The target is the C-terminal domain-containing GreA/GreB transcription elongation factor protein from the Parcubacteria group: MNQTLAHNIQNNSIAIGDWAQVKMPDGSIREFTLASPQEINPSQGKISNESPIGKALWGHVAGDICQYRVGPNSRELLILQVKKA

The starting binder is a nanobody: QVQLQESGGGLVQAGGSLRLSCAASGRTFSSYAHGWFRQAPGTEREFVAAISWRFSVTYYADSVKGRFTISIDKAKNTVYLQMNSLKPEDTAVYYCAAGKRIFGPGRYDYWGQGTQVTVSS

The two are predicted to dock like this:
């Protein structure tokens, strides 16, 4: 586990084109793909890296607990899995 | 800011059980994952189990799945590791840790002092 995780961290930071499965504060599991501007489609989970959740995901790896903003409030998500494009 | 203190270690016969406790104090418990790691003499510290405080999602090393259970008591700010069906190869110093990433010891910012578990055959 530790060797595989360390290797995956080196190769698996979330960038444009990458898919992430996350656990939301309400306990639900959601999937997102960071998309370039011309590929953004929120109804399909394709979000901007400048959106609140997109900013939280950028540069992170599976296992990270990340913060994002909803208005004045800060919320947390847990990255469960990452798939590189 | 986070202080961790392990207890519950000791000597036990193979096949026996122990429960480790990790009392946590500090300001941001809900933002942390808590984990247990262990280190036998001459080896690297290895991951055992972790739980996300807020999400209650658990993770286990393959070598302990089905035998060990991690849990939390939020009212007591305490993380537990229930260890059943203990084997001599489980002998190690067990460390409690807290951090912002669940996997890998390099991402845990706070560590306890360790508690010895010795499993005799």
């Amino acid at each position: 586990m530790n060797q595989t995780l360390a290797h995956n961290i080196q190769n698996n930071s979330i960038a444009i084109g990458d898919w992430a499965q996350v656990k939301m504060p309400d306990g639900s599991i959601r999937e997102f793909t960071l998309a370039s501007p011309q590929e953004i489609n929120p109804s399909q989970g394709k979000i901007s890296n400048e959106s609140p959740i997109g900013k939280a995901l950028w540069g992170h790896v599976a296992g990270d607990i990340c913060q994002y903003r909803v208005g004045p409030n800060s919320r947390e998500l847990l990255i469960l899995q990452v798939k590189k494009a | 800011q986070v202080q961790l203190q392990e207890s519950g270690g000791g000597l036990v016969q193979a096949g026996g059980s122990l429960r480790l406790s990790c009392a946590a104090s500090g300001r941001t418990f809900s933002s942390y994952a808590h984990g247990w790691f262990r280190q036998a003499p001459g080896t690297e510290r290895e991951f055992v189990a972790a739980i996300s405080w807020r999400f209650s999602v658990t993770y286990y090393a393959d070598s302990v799945k089905g035998r060990f259970t991690i849990s939390i008591d939020k009212a007591k700010n305490t993380v537990y590791l229930q260890m059943n069906s203990l084997k001599p190869e489980d002998t190690a110093v067990y460390y409690c840790a807290a951090g912002k990433r669940i996997f890998g010891p390099g991402r845990y910012d706070y560590w306890g002092q360790g508690t010895q578990v010795t499993v005799s055959s």

The target site comprises strand residues Lys23, Met24, Gly63 to Ile65 and Glu76 to Leu80, plus loop residues Val61 and Ala62. Numbering runs sequentially along each chain, not by an antibody scheme. All structures and binding outcomes here are computed, not measured. Every replacement is in the binder and is judged against the baseline, the best design so far.

## Step 1

Q: The starting nanobody has no reliable placement on the target. What does S31D do in CDR1?

A: It is predicted to be harmful. The binder remains unplaced, so contacts offer no explanation.

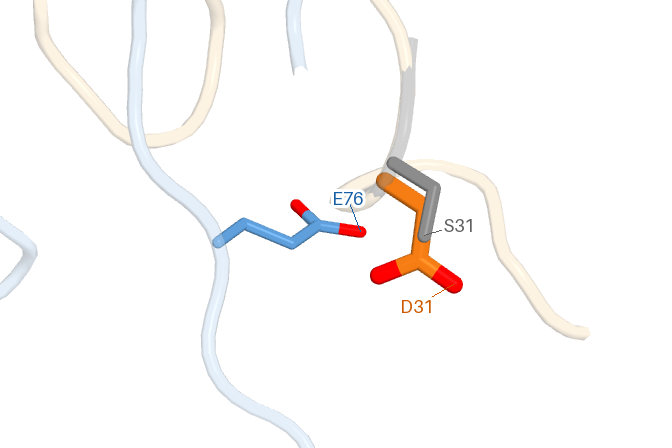
S31D with target Glu76, showing the old side chain in gray, the new in orange and the target in blue. Dashes in these pictures mark polar contacts in a single prediction; the description keeps to bonds found in a majority of the models.

## Step 2

Q: Binder Ser52, in CDR2, has no assignable contacts. How does S52R fare?

A: Predicted binding is about unchanged, and the baseline stays. Adding a long, positive side chain leaves the placement uncertain.

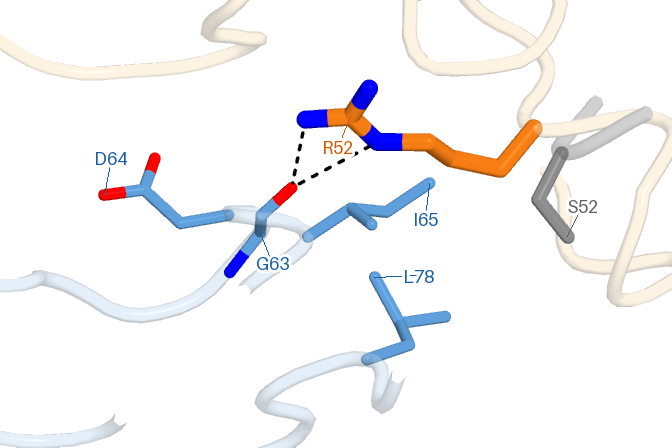
S52R with target Gly63, Asp64, Ile65 and Leu78.

## Step 3

Q: What happens when the still unplaced binder receives S31T, R54S, I102L and F103G?

A: A weaker binder is expected. No dependable structure emerges to show why.

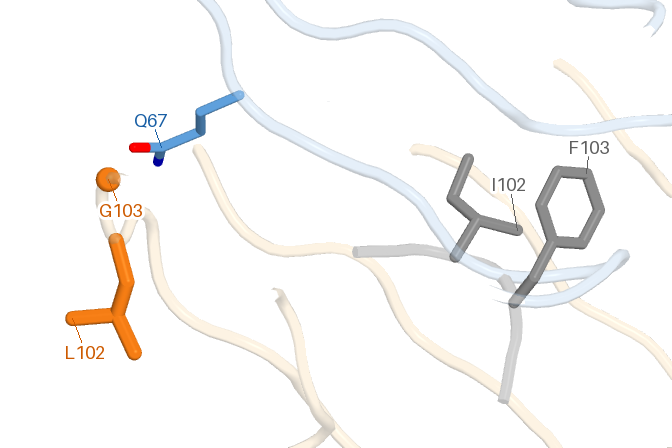
F103G and I102L with target Gln67, the old binder overlaid on the new pose.

## Step 4

Q: What about S52A, which removes just a hydroxyl from the starting design?

A: It is predicted to bind far more tightly and becomes the baseline. The binder now has a credible placement, with Ala52 grazing target Ile65. A small, nonpolar group probably suits this hydrophobic neighbor better than serine or arginine does.

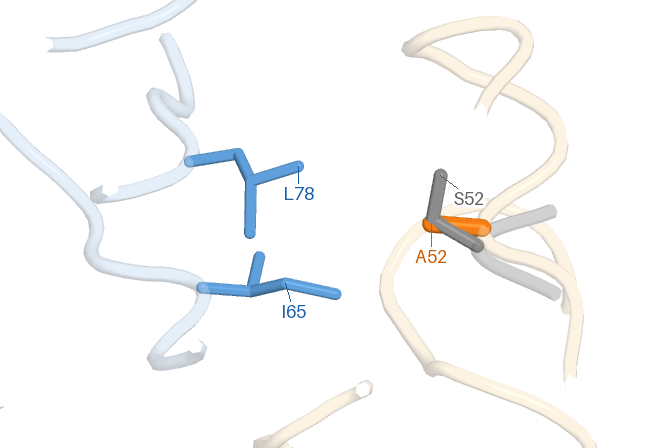
S52A with target Ile65 and Leu78.

## Step 5

Q: Binder Ala33 brushes target Ile65, Arg54 forms a salt bridge with Glu76, Phe103 rests against Ala62 and Gly63, and Gly106 has no lasting partner. What follows from A33N, R54T, F103A and G106D?

A: The set is predicted to be very harmful. The placement becomes unreliable again. Removing the Phe103 ring may contribute, but no replacement is isolated.

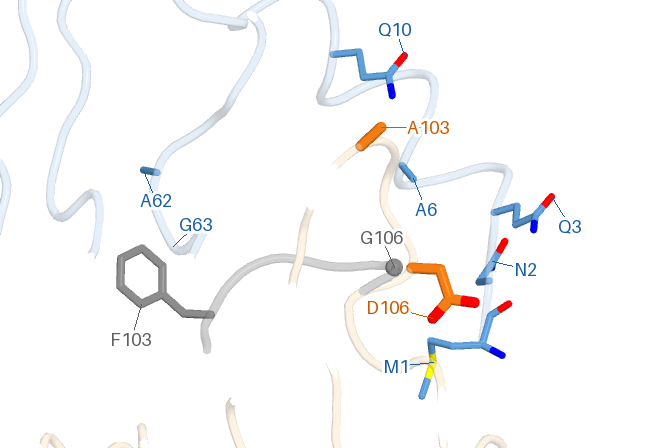
F103A and G106D overlaid on the earlier pose, with target residues including Ala62 and Gly63.

## Step 6

Q: Binder Ser31 hydrogen-bonds to target Glu76, Ser56 skims Lys23, Phe103 meets Ala62 and Gly63, and Pro105 lacks a stable contact. How do S31L, S56Y, F103I and P105S fare?

A: The variant is expected to be a much weaker binder. It shifts, Leu31 disengages, and Ile103 only grazes target Asp64. Binder Lys100 also loses its backbone bond to Ile65, and Arg101 its packing against Val61 and Gly63, suggesting that CDR3 is unseated.

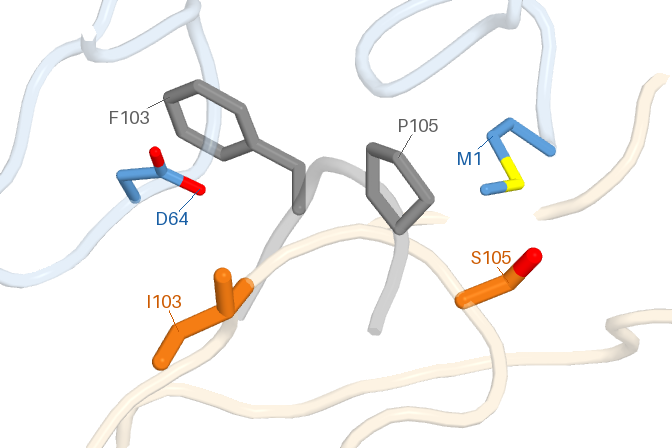
F103I and P105S with target Met1 and Asp64, the old binder overlaid on the new pose.

## Step 7

Q: Binder Arg54 pairs its charge with target Glu76. What does R54L do?

A: This replacement is predicted to be helpful and is kept. Leu54 lies against target Pro25 and Glu76, and binder Ser31 gains packing against Glu76. Close nonpolar contact may be worth more here than a salt bridge that competes with water.

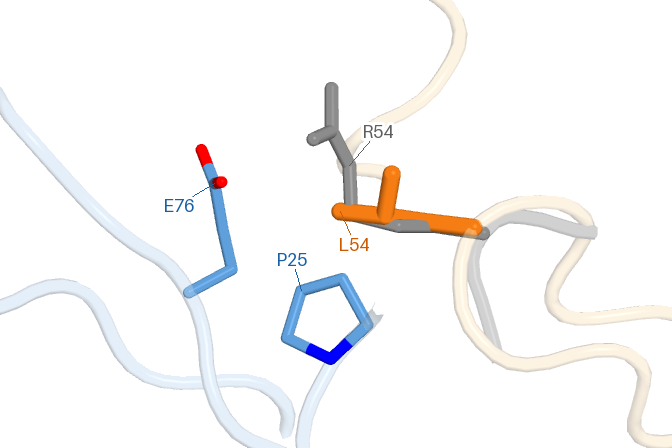
R54L with target Pro25 and Glu76.

## Step 8

Q: Binder Phe55 contacts target Lys23 to Pro25, Ile65 and Glu76 to Leu78. Binder Lys100 and Ile102 bond backbone to backbone with Ile65 and Gly63, while Arg101 forms a salt bridge with Asp64. What comes of F55Y, K100W, R101H and I102L?

A: The design is predicted to bind far more weakly. It has no trustworthy placement, perhaps because central contacts in two loops change at once.

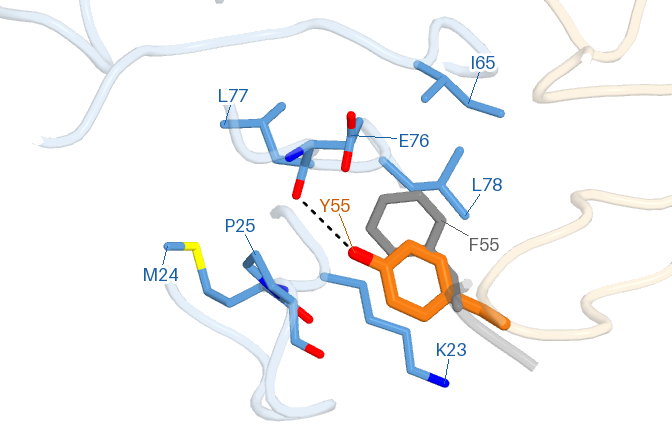
F55Y with target Lys23 to Pro25, Ile65 and Glu76 to Leu78.

## Step 9

Q: Binder Ser31 touches target Glu76, Lys100 bonds to Ile65, Phe103 covers Ala62, Gly63 and Leu80, and Gly104 has no regular partner. What do S31T, K100R, F103G and G104S do?

A: Together they are predicted to be harmful. Arg100 keeps the backbone bond and adds a hydrogen bond to target Gln67, but the binder shifts and Gly103 makes none of the ring's contacts. That loss plausibly outweighs the gain.

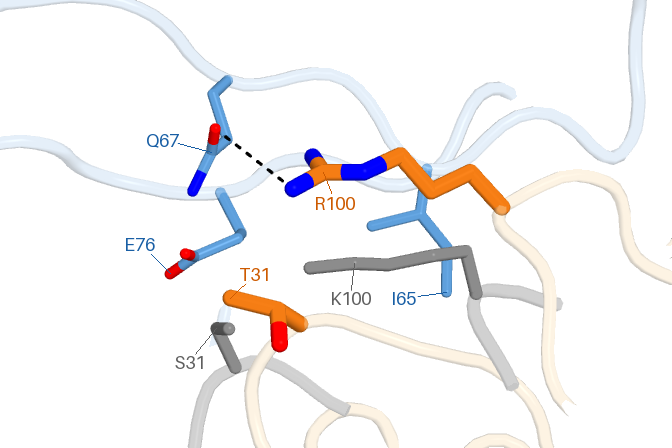
K100R and S31T with target Ile65, Gln67 and Glu76.

## Step 10

Q: Binder Phe55 spans the target strands around Lys23 and Leu77, Phe103 sits by Ala62, Gly63 and Leu80, and Thr28 and Ser30 make no persistent contact. How do T28N, S30R, F55H and F103Y fare?

A: A stronger binder is expected, and all four join the baseline. His55 touches less of the target but hydrogen-bonds to the Glu76 backbone. Tyr103 keeps the ring's packing and bonds to the backbone of Leu80, which binder Val57 now also contacts. Rings with polar groups likely suit these backbone edges, though individual credit is uncertain.

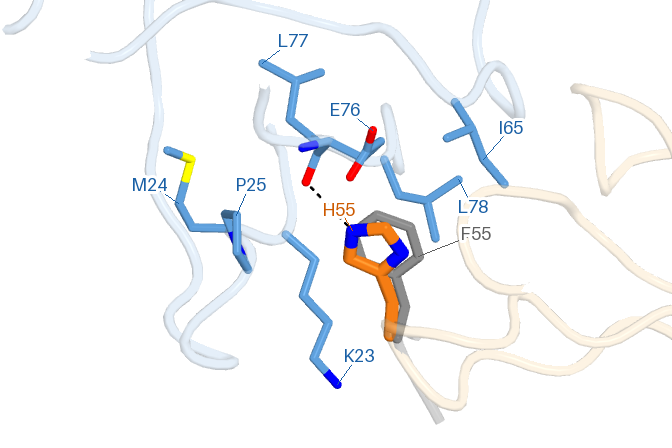
F55H with target Lys23 to Pro25, Ile65 and Glu76 to Leu78.

## Step 11

Q: Binder Ile102 bonds to the backbone of target Gly63 and nestles against Gly63 and Leu78. What does I102V do?

A: The variant is predicted to bind more weakly. The same contacts persist and do not explain it, although the shorter valine may fill the space less well.

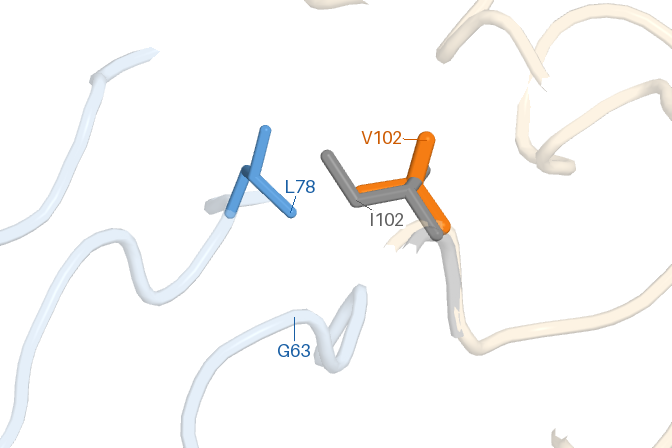
I102V with target Gly63 and Leu78.

## Step 12

Q: In CDR3, Arg107 forms a salt bridge with target Asp64. How does R107Y fare?

A: It is predicted to be harmful. The bridge disappears, the binder moves, and Tyr103 loses its hold on target Leu80. The new ring may disturb how the loop sits.

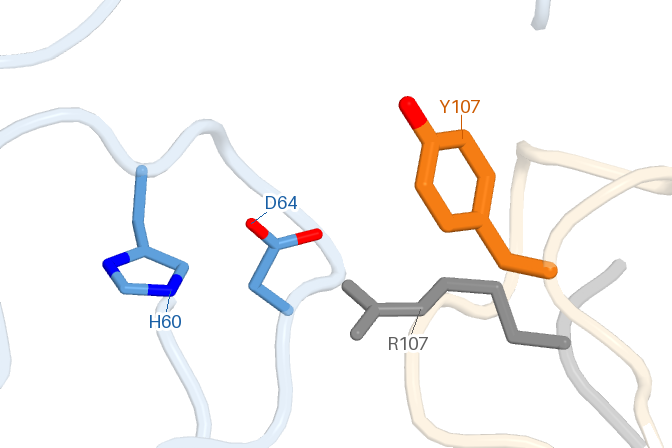
R107Y with target His60 and Asp64.

## Step 13

Q: Binder Ser31 lies against target Glu76 and Arg107 pairs with Asp64, while Ser56 and Asp109 lack consistent contacts. What follows from S31T, S56G, R107G and D109V?

A: This design is predicted to bind more tightly and becomes the baseline. Thr31 still meets Glu76, and the other three hold no lasting contact, so the gain is unexplained. The Arg107 bridge appears dispensable here, suggesting that step 12 suffers more from the tyrosine itself.

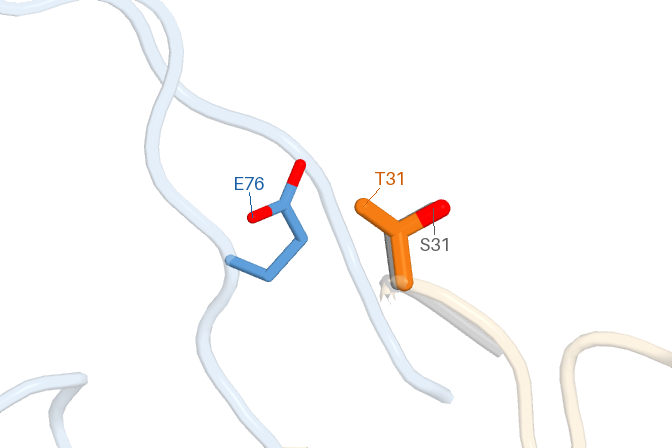
S31T with target Glu76.

## Step 14

Q: Binder Leu54 contacts target Glu76, Arg101 engages Val61 and Asp64, Ile102 meets Gly63 and Leu78, and Tyr103 covers Ala62, Gly63 and Leu80. What do L54E, R101K, I102V and Y103I do?

A: A far weaker binder is expected. It cannot be placed reliably. I102V is unfavorable alone, Glu54 may repel target Glu76, and Ile103 lacks the bonding hydroxyl, so several costs could accumulate.

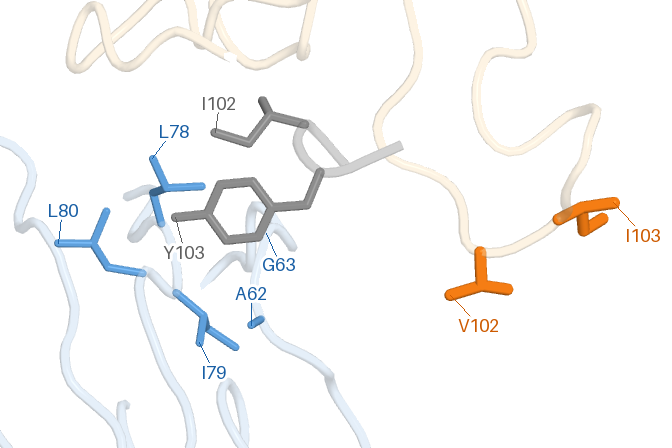
Y103I and I102V overlaid on the earlier pose, with target Ala62, Gly63 and Leu78 to Leu80.

## Step 15

Q: In CDR1, Ala33 makes light contact with target Ile65. What does A33I do?

A: It is predicted to be very harmful. Ile33 does press against Ile65, but binder His55, Ile102 and Tyr103 lose packing with target Leu77, Leu78 and Ala62, respectively. The added bulk probably props the surfaces apart.

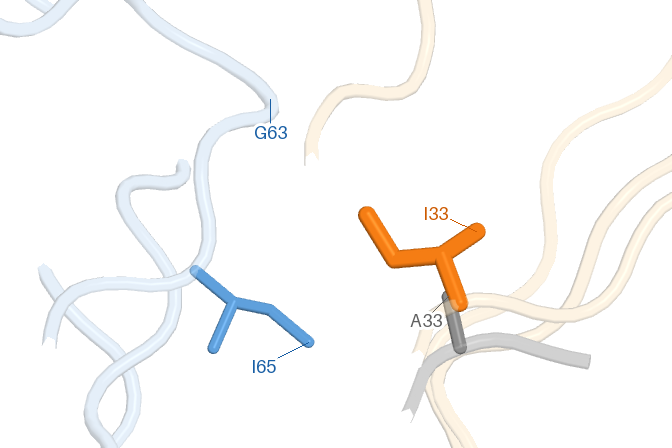
A33I with target Gly63 and Ile65.

## Step 16

Q: Binder Ala52 grazes target Ile65 and Leu78, Leu54 touches Glu76, Arg101 pairs with Asp64, and Tyr103 bonds to Leu80. How do A52L, L54Y, R101H and Y103F fare?

A: The variant is predicted to bind much more weakly. Its placement is uncertain. Crowding at position 52, or losing the Arg101 charge or Tyr103 hydroxyl, could each contribute.

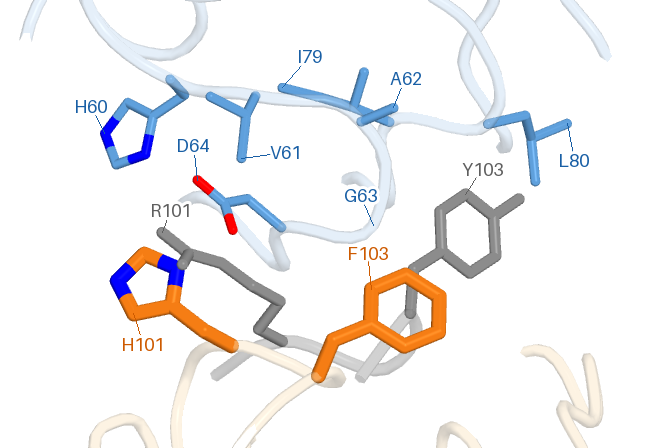
Y103F and R101H overlaid on the earlier pose, with target His60 to Asp64, Ile79 and Leu80.

## The resulting design

The best design is that of step 13: QVQLQESGGGLVQAGGSLRLSCAASGRNFRTYAHGWFRQAPGTEREFVAAIAWLHGVTYYADSVKGRFTISIDKAKNTVYLQMNSLKPEDTAVYYCAAGKRIYGPGGYVYWGQGTQVTVSS

It carries T28N, S30R, S31T, S52A, R54L, F55H, S56G, F103Y, R107G and D109V. Its interface is confidently modelled, and it is expected to be a far stronger binder than the start.

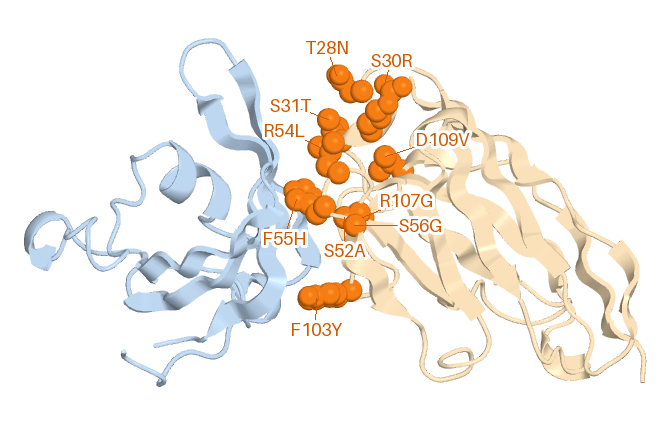
The final complex, with the target pale blue, the binder pale orange and side chains that differ from the start as orange spheres.

## What the target wants

The predictions favor a CDR3 that runs along the target's Gly63 to Ile65 strand, held by backbone bonds from binder Lys100 and Ile102. In the best model, Arg101 supplies a positive charge for target Asp64, isoleucine is preferred to valine at 102, and Tyr103 combines ring packing with a hydrogen bond to target Leu80.

In the binder's other loops, the favored arrangement puts Thr31 and nonpolar Leu54 against target Glu76, the polar ring of His55 by Lys23 and Glu76 to Leu78, and Val57 against Leu78 and Leu80. Small alanines suit binder positions 33 and 52, beside target Ile65.

The predictions argue against bulk at 33 and tyrosine at 107. Less certainly, since these occur only in combinations, they also disfavor replacing Arg101 or removing the ring at 103. An extra contact is not expected to pay if it loosens the surrounding fit.